The starting design is a nanobody that sits against a largely helical surface of Csm2, a CRISPR system Cms protein from Eubacteriales.

Starting nanobody: QVQLVESGGGSVQPGESLRLSCQASGRLSRFLYMAWYRQAPGKQRELVARILLTGGTEYGDSAWGRFTISRDNTRNTVYLQMTSLNVEDTAVYYCNGLRLLRGSKKGSETYWGRGTQVTVSS

Target: MKLTEENYVEIAEQVIKKLHEEKNQKGQPIGIVTTSKIRNLLSMTANIYNDVVNTKSEHLSNEVIGRINYLKLRFVYEAGREQKVKRLVETAQILQCLDAIKGSRSQYILFSRYMEALVAYRKFYEKDE

The two are predicted to dock like this:
């Protein structure tokens, strides 16, 4: 999925709204990962984000691209460990968003903002985490 | 209705420092980011600094290395610390924020303050 300045906020809310509304076969809310867990997932992006915003080139270095590829692996790992993380990663299409970056500075920055928006909307919809 | 109110502007000499404040009437946690922009006469409004909800920062070319954006969530205030000011920094400085909306097709709404004048002259 390719994020744009115009769509990432709306997409983030729709993802969180869908996760919030999902119920199991007994009609009980499944729930979203805790605020603590979603912030941990966001923090995985932070050191790459700092390097990216301090670079002026639209084409990221091979080293940064490699770190983004490793970040994708970390999301796969976390999704394998916890079902609510898997639901978030799949519904938000995080792996597809990462693949769409393709070494673009602007796309990584949008991805980071998308992750921030997911955190913020999680707090809107599921309080007290 | 959220309001953003800037303060701390004024006249200073080249090389001096100035600290701008932006008071939000609502909680800063409702904003995906807060930012400072500036506009000099006859020029386009340009980004000076942005701070994300979790603290990540971005600086415009004119501010890099000299200005620092920060936030105080308990006071609902965003700051711009400006150092090594020069004549090219003379502009109206605007506070800006992207507020997330719930259940809206827009998803978000942009807020602007009225601005505060910064004048750097010898």
């Amino acid at each position: 999925m390719k994020l744009t300045e115009e769509n990432y906020v709306e997409i983030a809310e729709q993802v969180i709204k869908k996760l919030h509304e999902e119920k199991n076969q007994k009609g009980q809310p499944i729930g979203i990962v805790t605020t603590s867990k979603i912030r941990n997932l966001l923090s995985m992006t932070a050191n790459i984000y700092n390097d990216v915003v301090n670079t002026k080139s639209e084409h990221l270095s091979n080293e940064v691209i490699g770190r983004i590829n490793y970040l994708k692996l970390r999301f796969v790992y976390e999704a394998g460990r916890e079902q609510k993380v898997k639901r978030l990663v799949e519904t938000a299409q995080i792996l597809q968003c990462l693949d769409a970056i393709k070494g673009s500075r602007s796309q990584y920055i949008l991805f980071s903002r998308y992750m921030e928006a997911l955190v913020a909307y999680r707090k809107f919809y599921e309080k007290d985490e | 209705q959220v309001q953003l109110v800037e303060s701390g502007g004024g006249s200073v000499q080249p090389g001096e420092s100035l600290r701008l404040s932006c008071q939000a009437s609502g909680r800063l946690s409702r904003f995906l980011y807060m930012a400072w922009y500036r506009q000099a006469p006859g020029k386009q409004r340009e980004l000076v600094a942005r701070i994300l909800l979790t603290g990540g920062t971005e600086y415009g070319d004119s501010a890099w290395g000299r200005f620092t954006i920060s936030r105080d969530n308990t006071r609902n205030t965003v700051y711009l610390q400006m150092t090594s000011l020069n004549v090219e920094d003379t502009a109206v400085y605007y506070c800006n924020g992207l507020r997330l909306l719930r259940g809206s097709k827009k998803g978000s709404e942009t807020y602007w303050g009225r601005g505060t004048q910064v004048t750097v002259s010898s």

Residues are numbered sequentially along each chain, without an antibody numbering scheme. All structures and binding outcomes here come from computer prediction rather than measurement.

The binder's CDR1 places L32 against the target's Y8, E116 and A117. CDR2 lies near the target's Y49, R113, E116 and A120, while CDR3 reaches V9, E13, Y121, F124 and Y125. In the framework, D61 forms a salt bridge with the target's K56. Every mutation is in the binder, and each design is compared with the current lead, initially this starting design.

## L53F, L98I and R102K

L53 rests on the target's A120, L98 grazes Y8 and V9, and R102 lies against Y125 while hydrogen-bonding to the backbone of F124. Are L53F, L98I and R102K worth making together?

Probably not, as binding is predicted to fall. The model cannot place this design reliably, so there are no new contacts to explain the loss or single out a mutation.

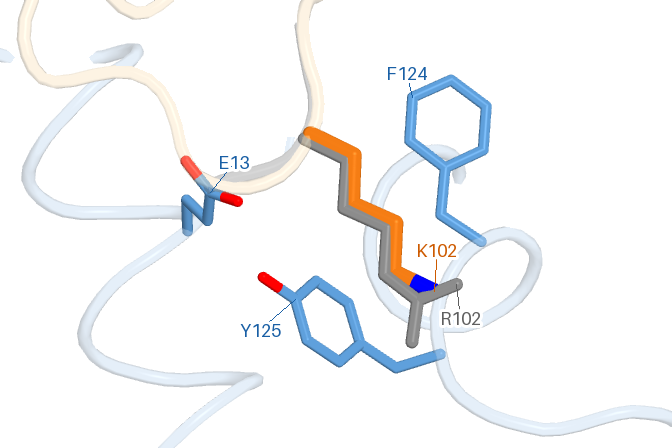
R102K is shown near the target's E13, F124 and Y125, with the old side chain gray, the new one orange and target residues blue. Each close-up shows one of several predicted models, with close polar atoms joined by dashes; a bond that most other predictions lack is treated as absent in the text.

## T54S, L101R and G107P

T54 touches the target's L42 and E116, hydrogen-bonding to E116 through both backbone and side chain. L101 and G107 make backbone hydrogen bonds to the target's Y121. Would you regret ordering T54S with L101R and G107P?

Probably not: predicted binding improves, and this design becomes the current lead. Those hydrogen bonds all persist. S54 gives up threonine's packing, while P107 gains contact with the target's V9 and E10. Proline may also stiffen CDR3, though the gain belongs to the mutations as a group.

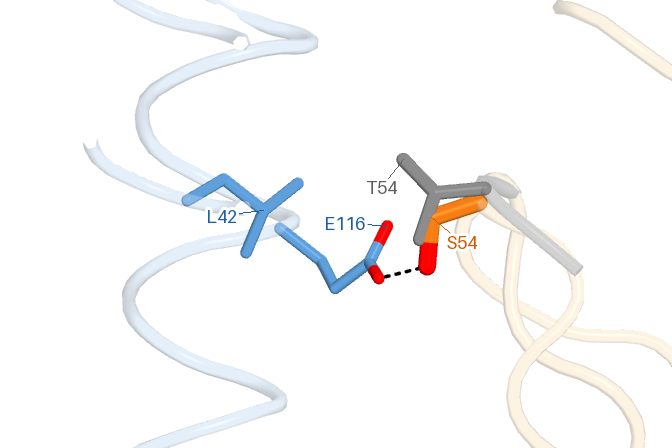
T54S is shown with the target's L42 and E116.

## L32I

L32 nestles against the target's Y8, E116 and A117. Does L32I hold the target more firmly than the current lead does?

No, the predicted hold is far weaker. I32 still meets A117 but trades Y8 and E116 for V9, and the binder's L100 picks up A120. Isoleucine is as hydrophobic as leucine but branches closer to the backbone, so shape probably matters here.

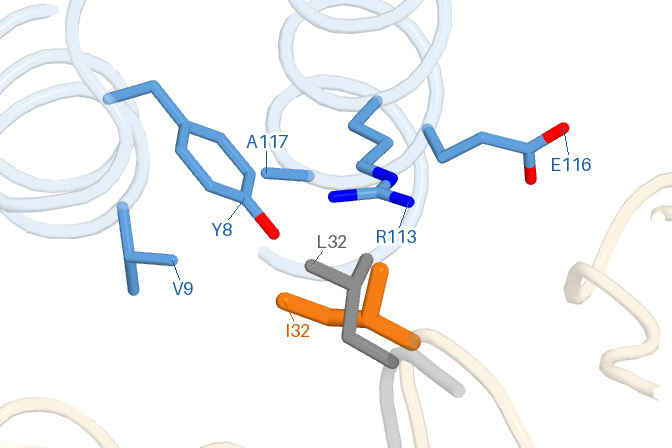
L32I is shown among the target's Y8, V9, E116 and A117.

## L98E

L98, in CDR3, only brushes the target's Y8 and V9. Does binding go up, go down or stay flat after L98E?

Predicted binding goes sharply down, and no dependable pose emerges. Such light contact does not explain so large a loss. The leucine may support the loop's shape, or a charge may be costly beside these hydrophobic target residues.

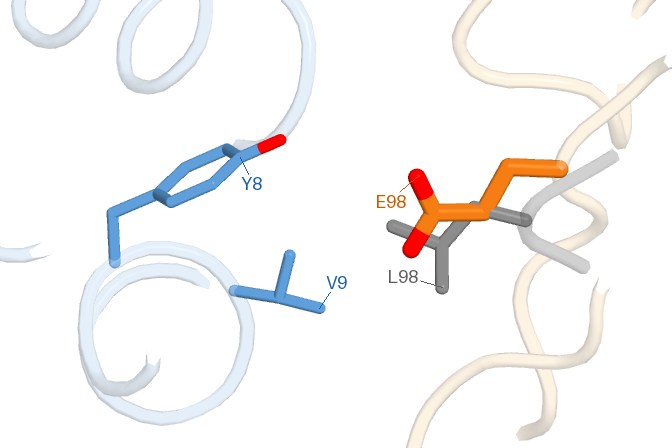
L98E is shown beside the target's Y8 and V9.

## S54E

S54 hydrogen-bonds to the target's E116 through its backbone and its hydroxyl. Would S54E bind less well than the current lead?

No, it is predicted to bind about as well, and the lead keeps serine. E54 retains the backbone bond, forms a salt bridge with the target's R39 and lies against R39, L42, E116 and V119. However, it loses the hydroxyl's bond and brings negative charge close to E116, so gains and costs may cancel.

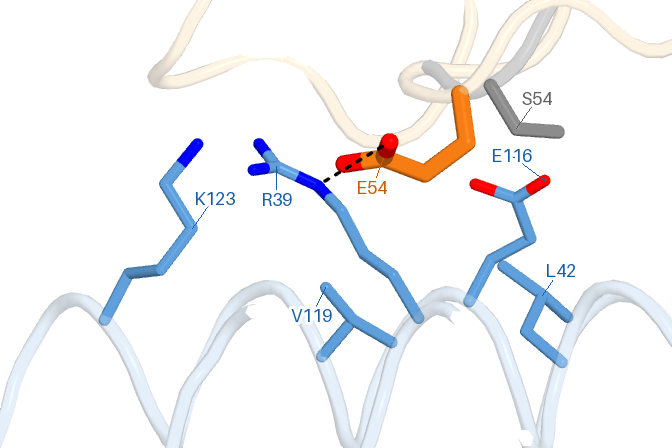
S54E is shown with the target's R39, L42, E116 and V119.

## L53F, R99Y and R102N

In the current lead, L53 only skims the target's E116 and A120, and R99 has no lasting target contact. R102 rests on the target's F124 and Y125 and hydrogen-bonds to the F124 backbone. Is combining L53F, R99Y and R102N worthwhile?

Probably, yes. A large gain is predicted, and all three mutations enter the current lead. F53 spreads across the target's V119, A120 and F124, N102 stays on Y125, and Y99 makes no consistent contact. Elsewhere, the binder's E58 gains a hydrogen bond to the target's Y49, and S108 meets V9.

An aromatic ring covering a hydrophobic patch is a plausible contributor. Yet L53F also appeared in the first design, which lost ground, so the accompanying residues matter.

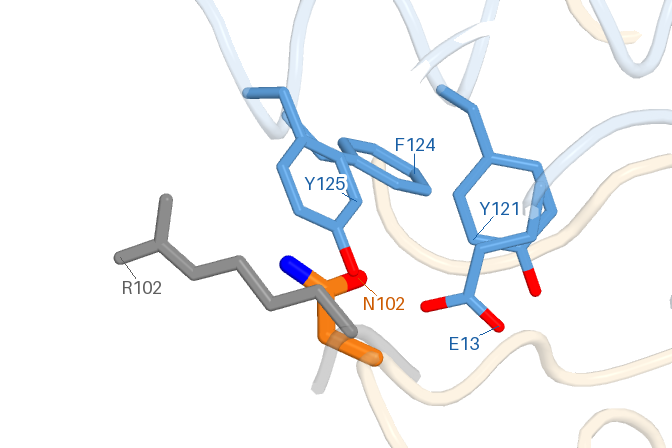
R102N is shown near the target's Y121, F124 and Y125.

## L52I, N102D and G103L

L52 lies against the target's Y49 and E116, N102 touches Y125, and the backbone of G103 hydrogen-bonds to E13. Is a design with L52I, N102D and G103L an order you might regret?

Probably, since modelled binding gets much worse. I52 loses Y49, and D102 shifts onto F124, with its charge near the target's acidic E13. L103 keeps the backbone bond and leans on E13. The binder's F53 loses F124, L100 loses V9, and E58 loses its bond to Y49. Charge repulsion and poorer packing could both contribute.

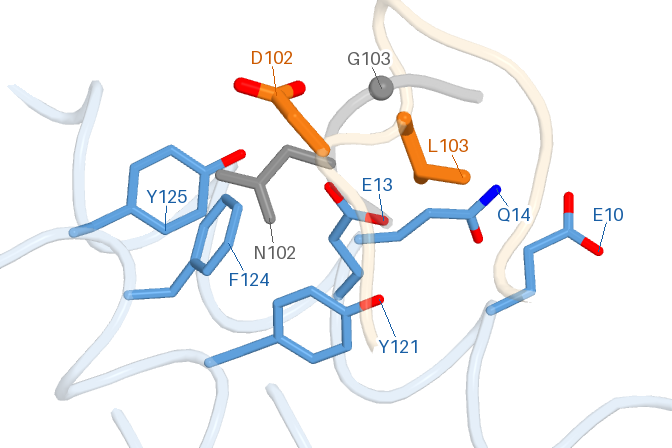
N102D and G103L are shown near the target's E13, F124 and Y125.

## L32Q, S54A and N102D

L32 contacts the target's Y8, E116 and A117, S54 hydrogen-bonds to E116, and N102 rests on Y125. Do L32Q, S54A and N102D together tighten the grip?

No, the computed grip is far looser. Q32 hydrogen-bonds to the target's Y8 and the R113 backbone but leaves E116, while A54 cannot make serine's side-chain bond. D102 finds a salt bridge with the target's K17 but again sits near E13. The binder's F53 and L100 once more lose F124 and V9, respectively. The new polar contacts apparently fail to compensate, though no one mutation can be blamed.

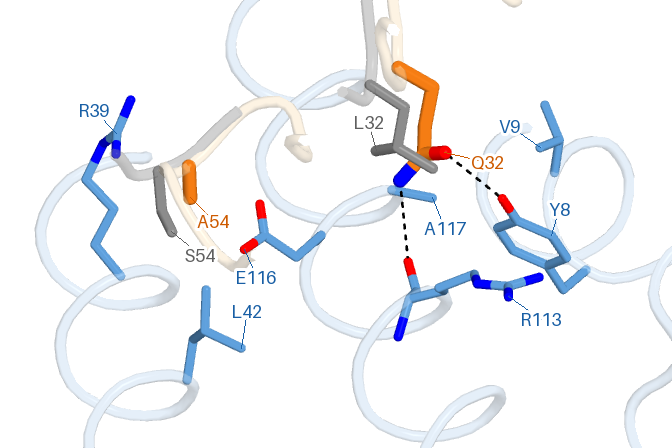
L32Q and S54A are shown with the target's Y8, R113, E116 and A117.

## F53M, L100N and S108M

F53 covers the target's V119, A120 and F124. L100 sits against V9, Y121 and F124, and S108 also touches V9. Which way does binding move with F53M, L100N and S108M?

It is predicted to drop steeply, and the model finds no trustworthy arrangement. Putting a polar asparagine among hydrophobic target side chains is one possible cause, but its effect cannot be separated from that of the methionines.

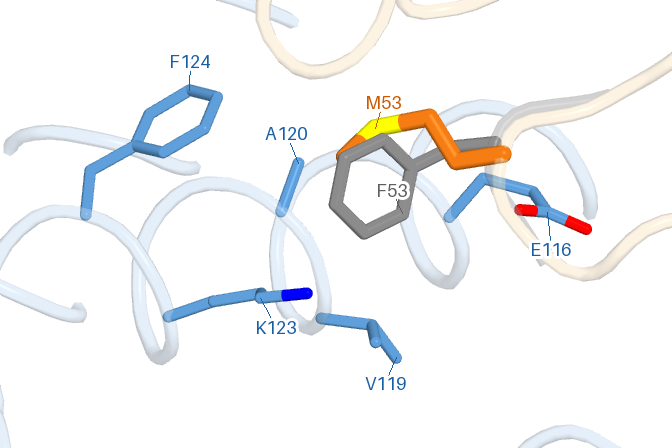
F53M is shown near the target's V119, A120 and F124, with the variant laid onto the earlier design's pose.

## L52Y

L52 rests against the target's Y49 and E116. Would L52Y weaken binding?

No, it is predicted to bind better, and it becomes the current lead. Y52 keeps both contacts, extends to the target's R113 and hydrogen-bonds to Y49 and R113. Next door, the binder's F53 now reaches K123. Tyrosine likely suits this partly polar site because it offers both a flat packing surface and a hydrogen-bonding group.

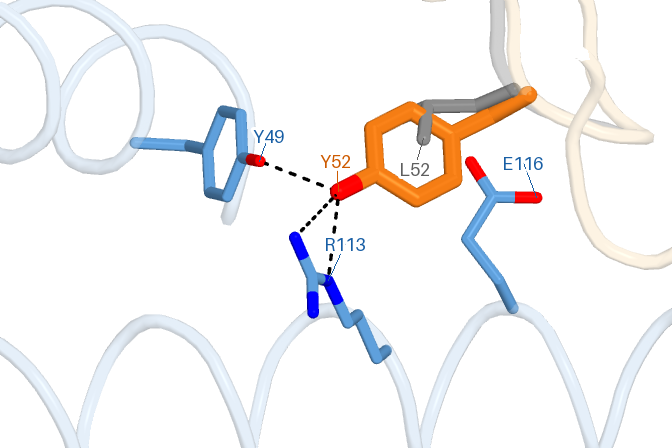
L52Y is shown with the target's Y49, R113 and E116.

## Y52L, F53I and P107G

Y52 engages the target's Y49, R113 and E116, and F53 spans V119, A120, K123 and F124. P107 touches E10 and makes a backbone hydrogen bond to Y121. Is it worth trying Y52L, F53I and P107G together?

Probably not, because a large fall in binding is expected. L52 lacks tyrosine's hydrogen bonds, I53 touches only E116, and G107 keeps its backbone bond but loses E10. The binder's E58 also loses its bond to Y49. Removing both aromatic rings from CDR2 may account for much of the decline.

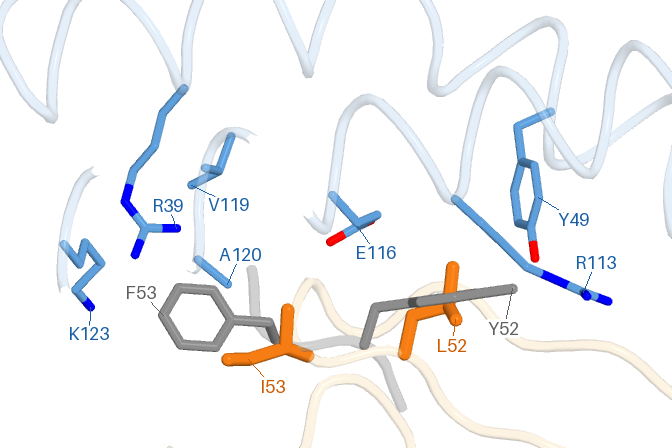
Y52L and F53I are shown with the target's Y49, R113, E116 and A120.

## F53K, S54Y and P107Y

F53 covers the target's patch around A120, S54 hydrogen-bonds to E116, and P107 contacts E10 and Y121. Would ordering F53K, S54Y and P107Y bring regret?

Probably, as predicted binding is much worse. Without a credible pose, the cause remains uncertain. Lysine would bring positive charge to a mostly hydrophobic patch beside the target's K123, and either tyrosine might crowd its site.

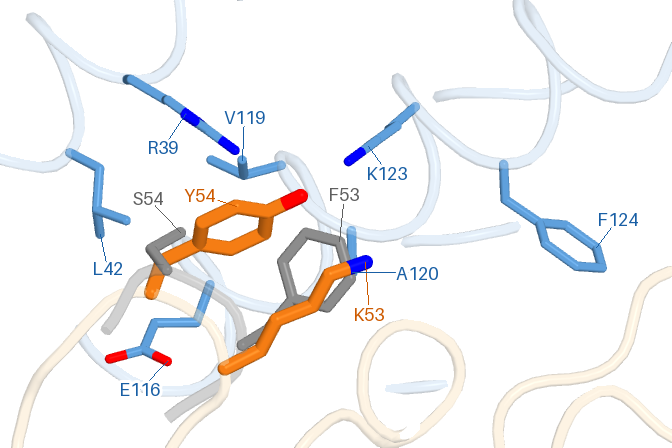
S54Y and F53K are shown with the target's E116, V119, A120, K123 and F124.

## Y52K, F53M and N102G

Y52 hydrogen-bonds to the target's Y49 and R113, F53 spans V119, A120, K123 and F124, and N102 now rests on both F124 and Y125. Do Y52K, F53M and N102G leave the target more firmly bound?

No, far less firmly in the model. K52 gains a salt bridge with the target's E116 and a hydrogen bond to S112, but loses tyrosine's bonds. M53 retains only A120, G102 makes only glancing contacts, and the binder's L100 loses F124. The lost packing around the target's F124 may outweigh the new polar interactions.

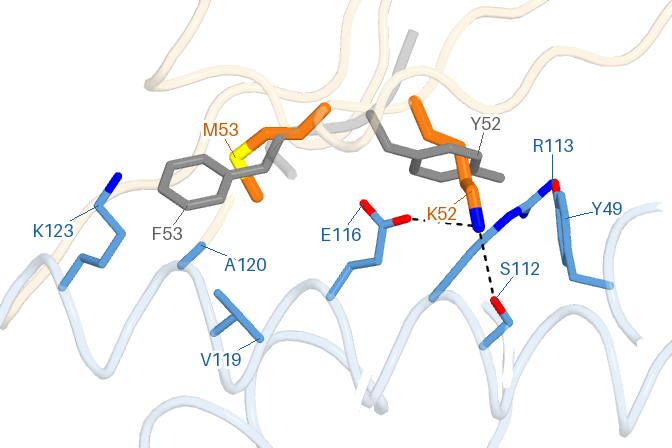
Y52K and F53M are shown with the target's Y49, S112, E116 and A120.

## Y52H

Y52 lies against the target's Y49, R113 and E116, hydrogen-bonding to the first two. Is binding up, down or flat with Y52H?

The prediction is roughly flat, so the lead keeps tyrosine. H52 still touches and hydrogen-bonds to Y49 but no longer reaches R113 or E116. This suggests that a polar ring engaging Y49 is the main benefit, with the other contacts dispensable.

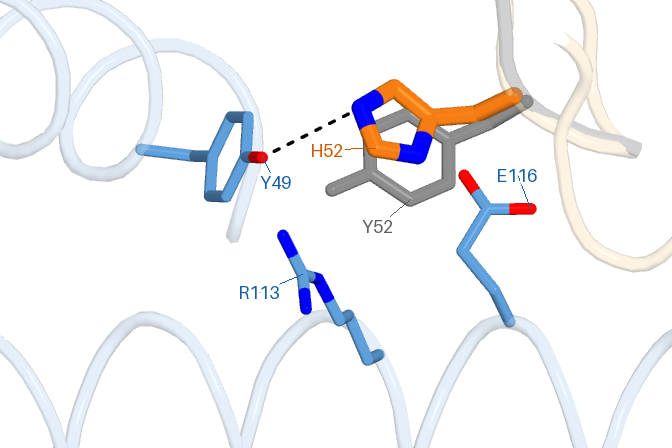
Y52H is shown with the target's Y49, R113 and E116.

## F53M

F53 lies across the target's V119, A120, K123 and F124. Would F53M on its own bind less well than the current lead?

Yes, weaker binding is predicted. M53 touches only A120, and the binder's S54 loses its backbone hydrogen bond to E116. This single mutation shows that phenylalanine contributes, probably because its broad ring covers the patch and steadies CDR2 better than a flexible chain can.

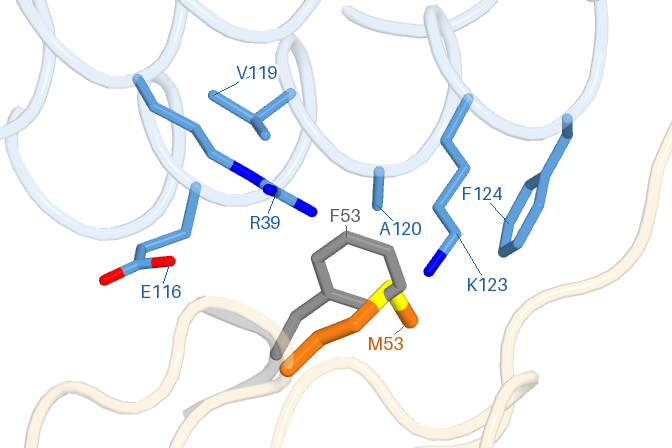
F53M is shown with the target's V119, A120, K123 and F124.

## What this target wants

The best design overall carries L52Y, L53F, T54S, R99Y, L101R, R102N and G107P. It is predicted to bind far better than the starting design, with a confidently modelled interface.

Final nanobody: QVQLVESGGGSVQPGESLRLSCQASGRLSRFLYMAWYRQAPGKQRELVARIYFSGGTEYGDSAWGRFTISRDNTRNTVYLQMTSLNVEDTAVYYCNGLYLRNGSKKPSETYWGRGTQVTVSS

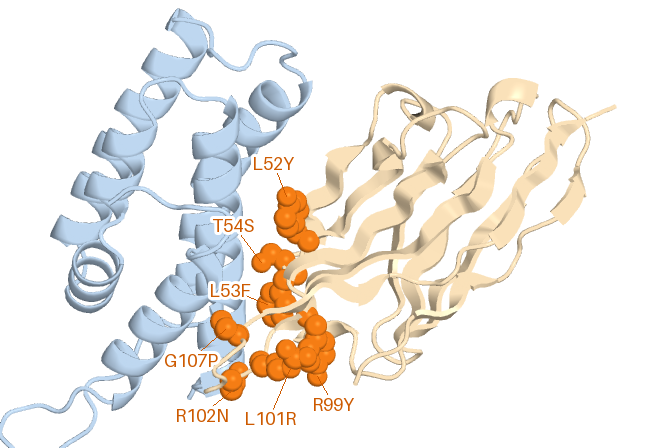
The whole final complex is shown with the target pale blue, the binder pale orange and side chains that differ from the start as orange spheres.

In CDR2, the predictions favor a hydrogen-bonding ring at binder position 52, either tyrosine or histidine, against the target's Y49. They favor phenylalanine at 53, over the target's V119, A120, K123 and F124. Position 54 accepts serine or glutamate, both of which keep a backbone bond to the target's E116.

In CDR1, they favor leucine at 32, against the target's Y8, E116 and A117. In CDR3, the best design keeps L98, seats L100 on the target's V9, Y121 and F124, and makes backbone bonds from R101 and P107 to Y121 and from G103 to E13. Neutral N102 rests on the target's F124 and Y125. Support for the side chains at 100 to 103 and 107 comes only from combined mutations.

The predictions argue against isoleucine at 32, glutamate at 98 and methionine at 53. Less directly, they discourage a polar residue at 100, an acid at 102 near the target's E13, and giving up close packing in exchange for a salt bridge.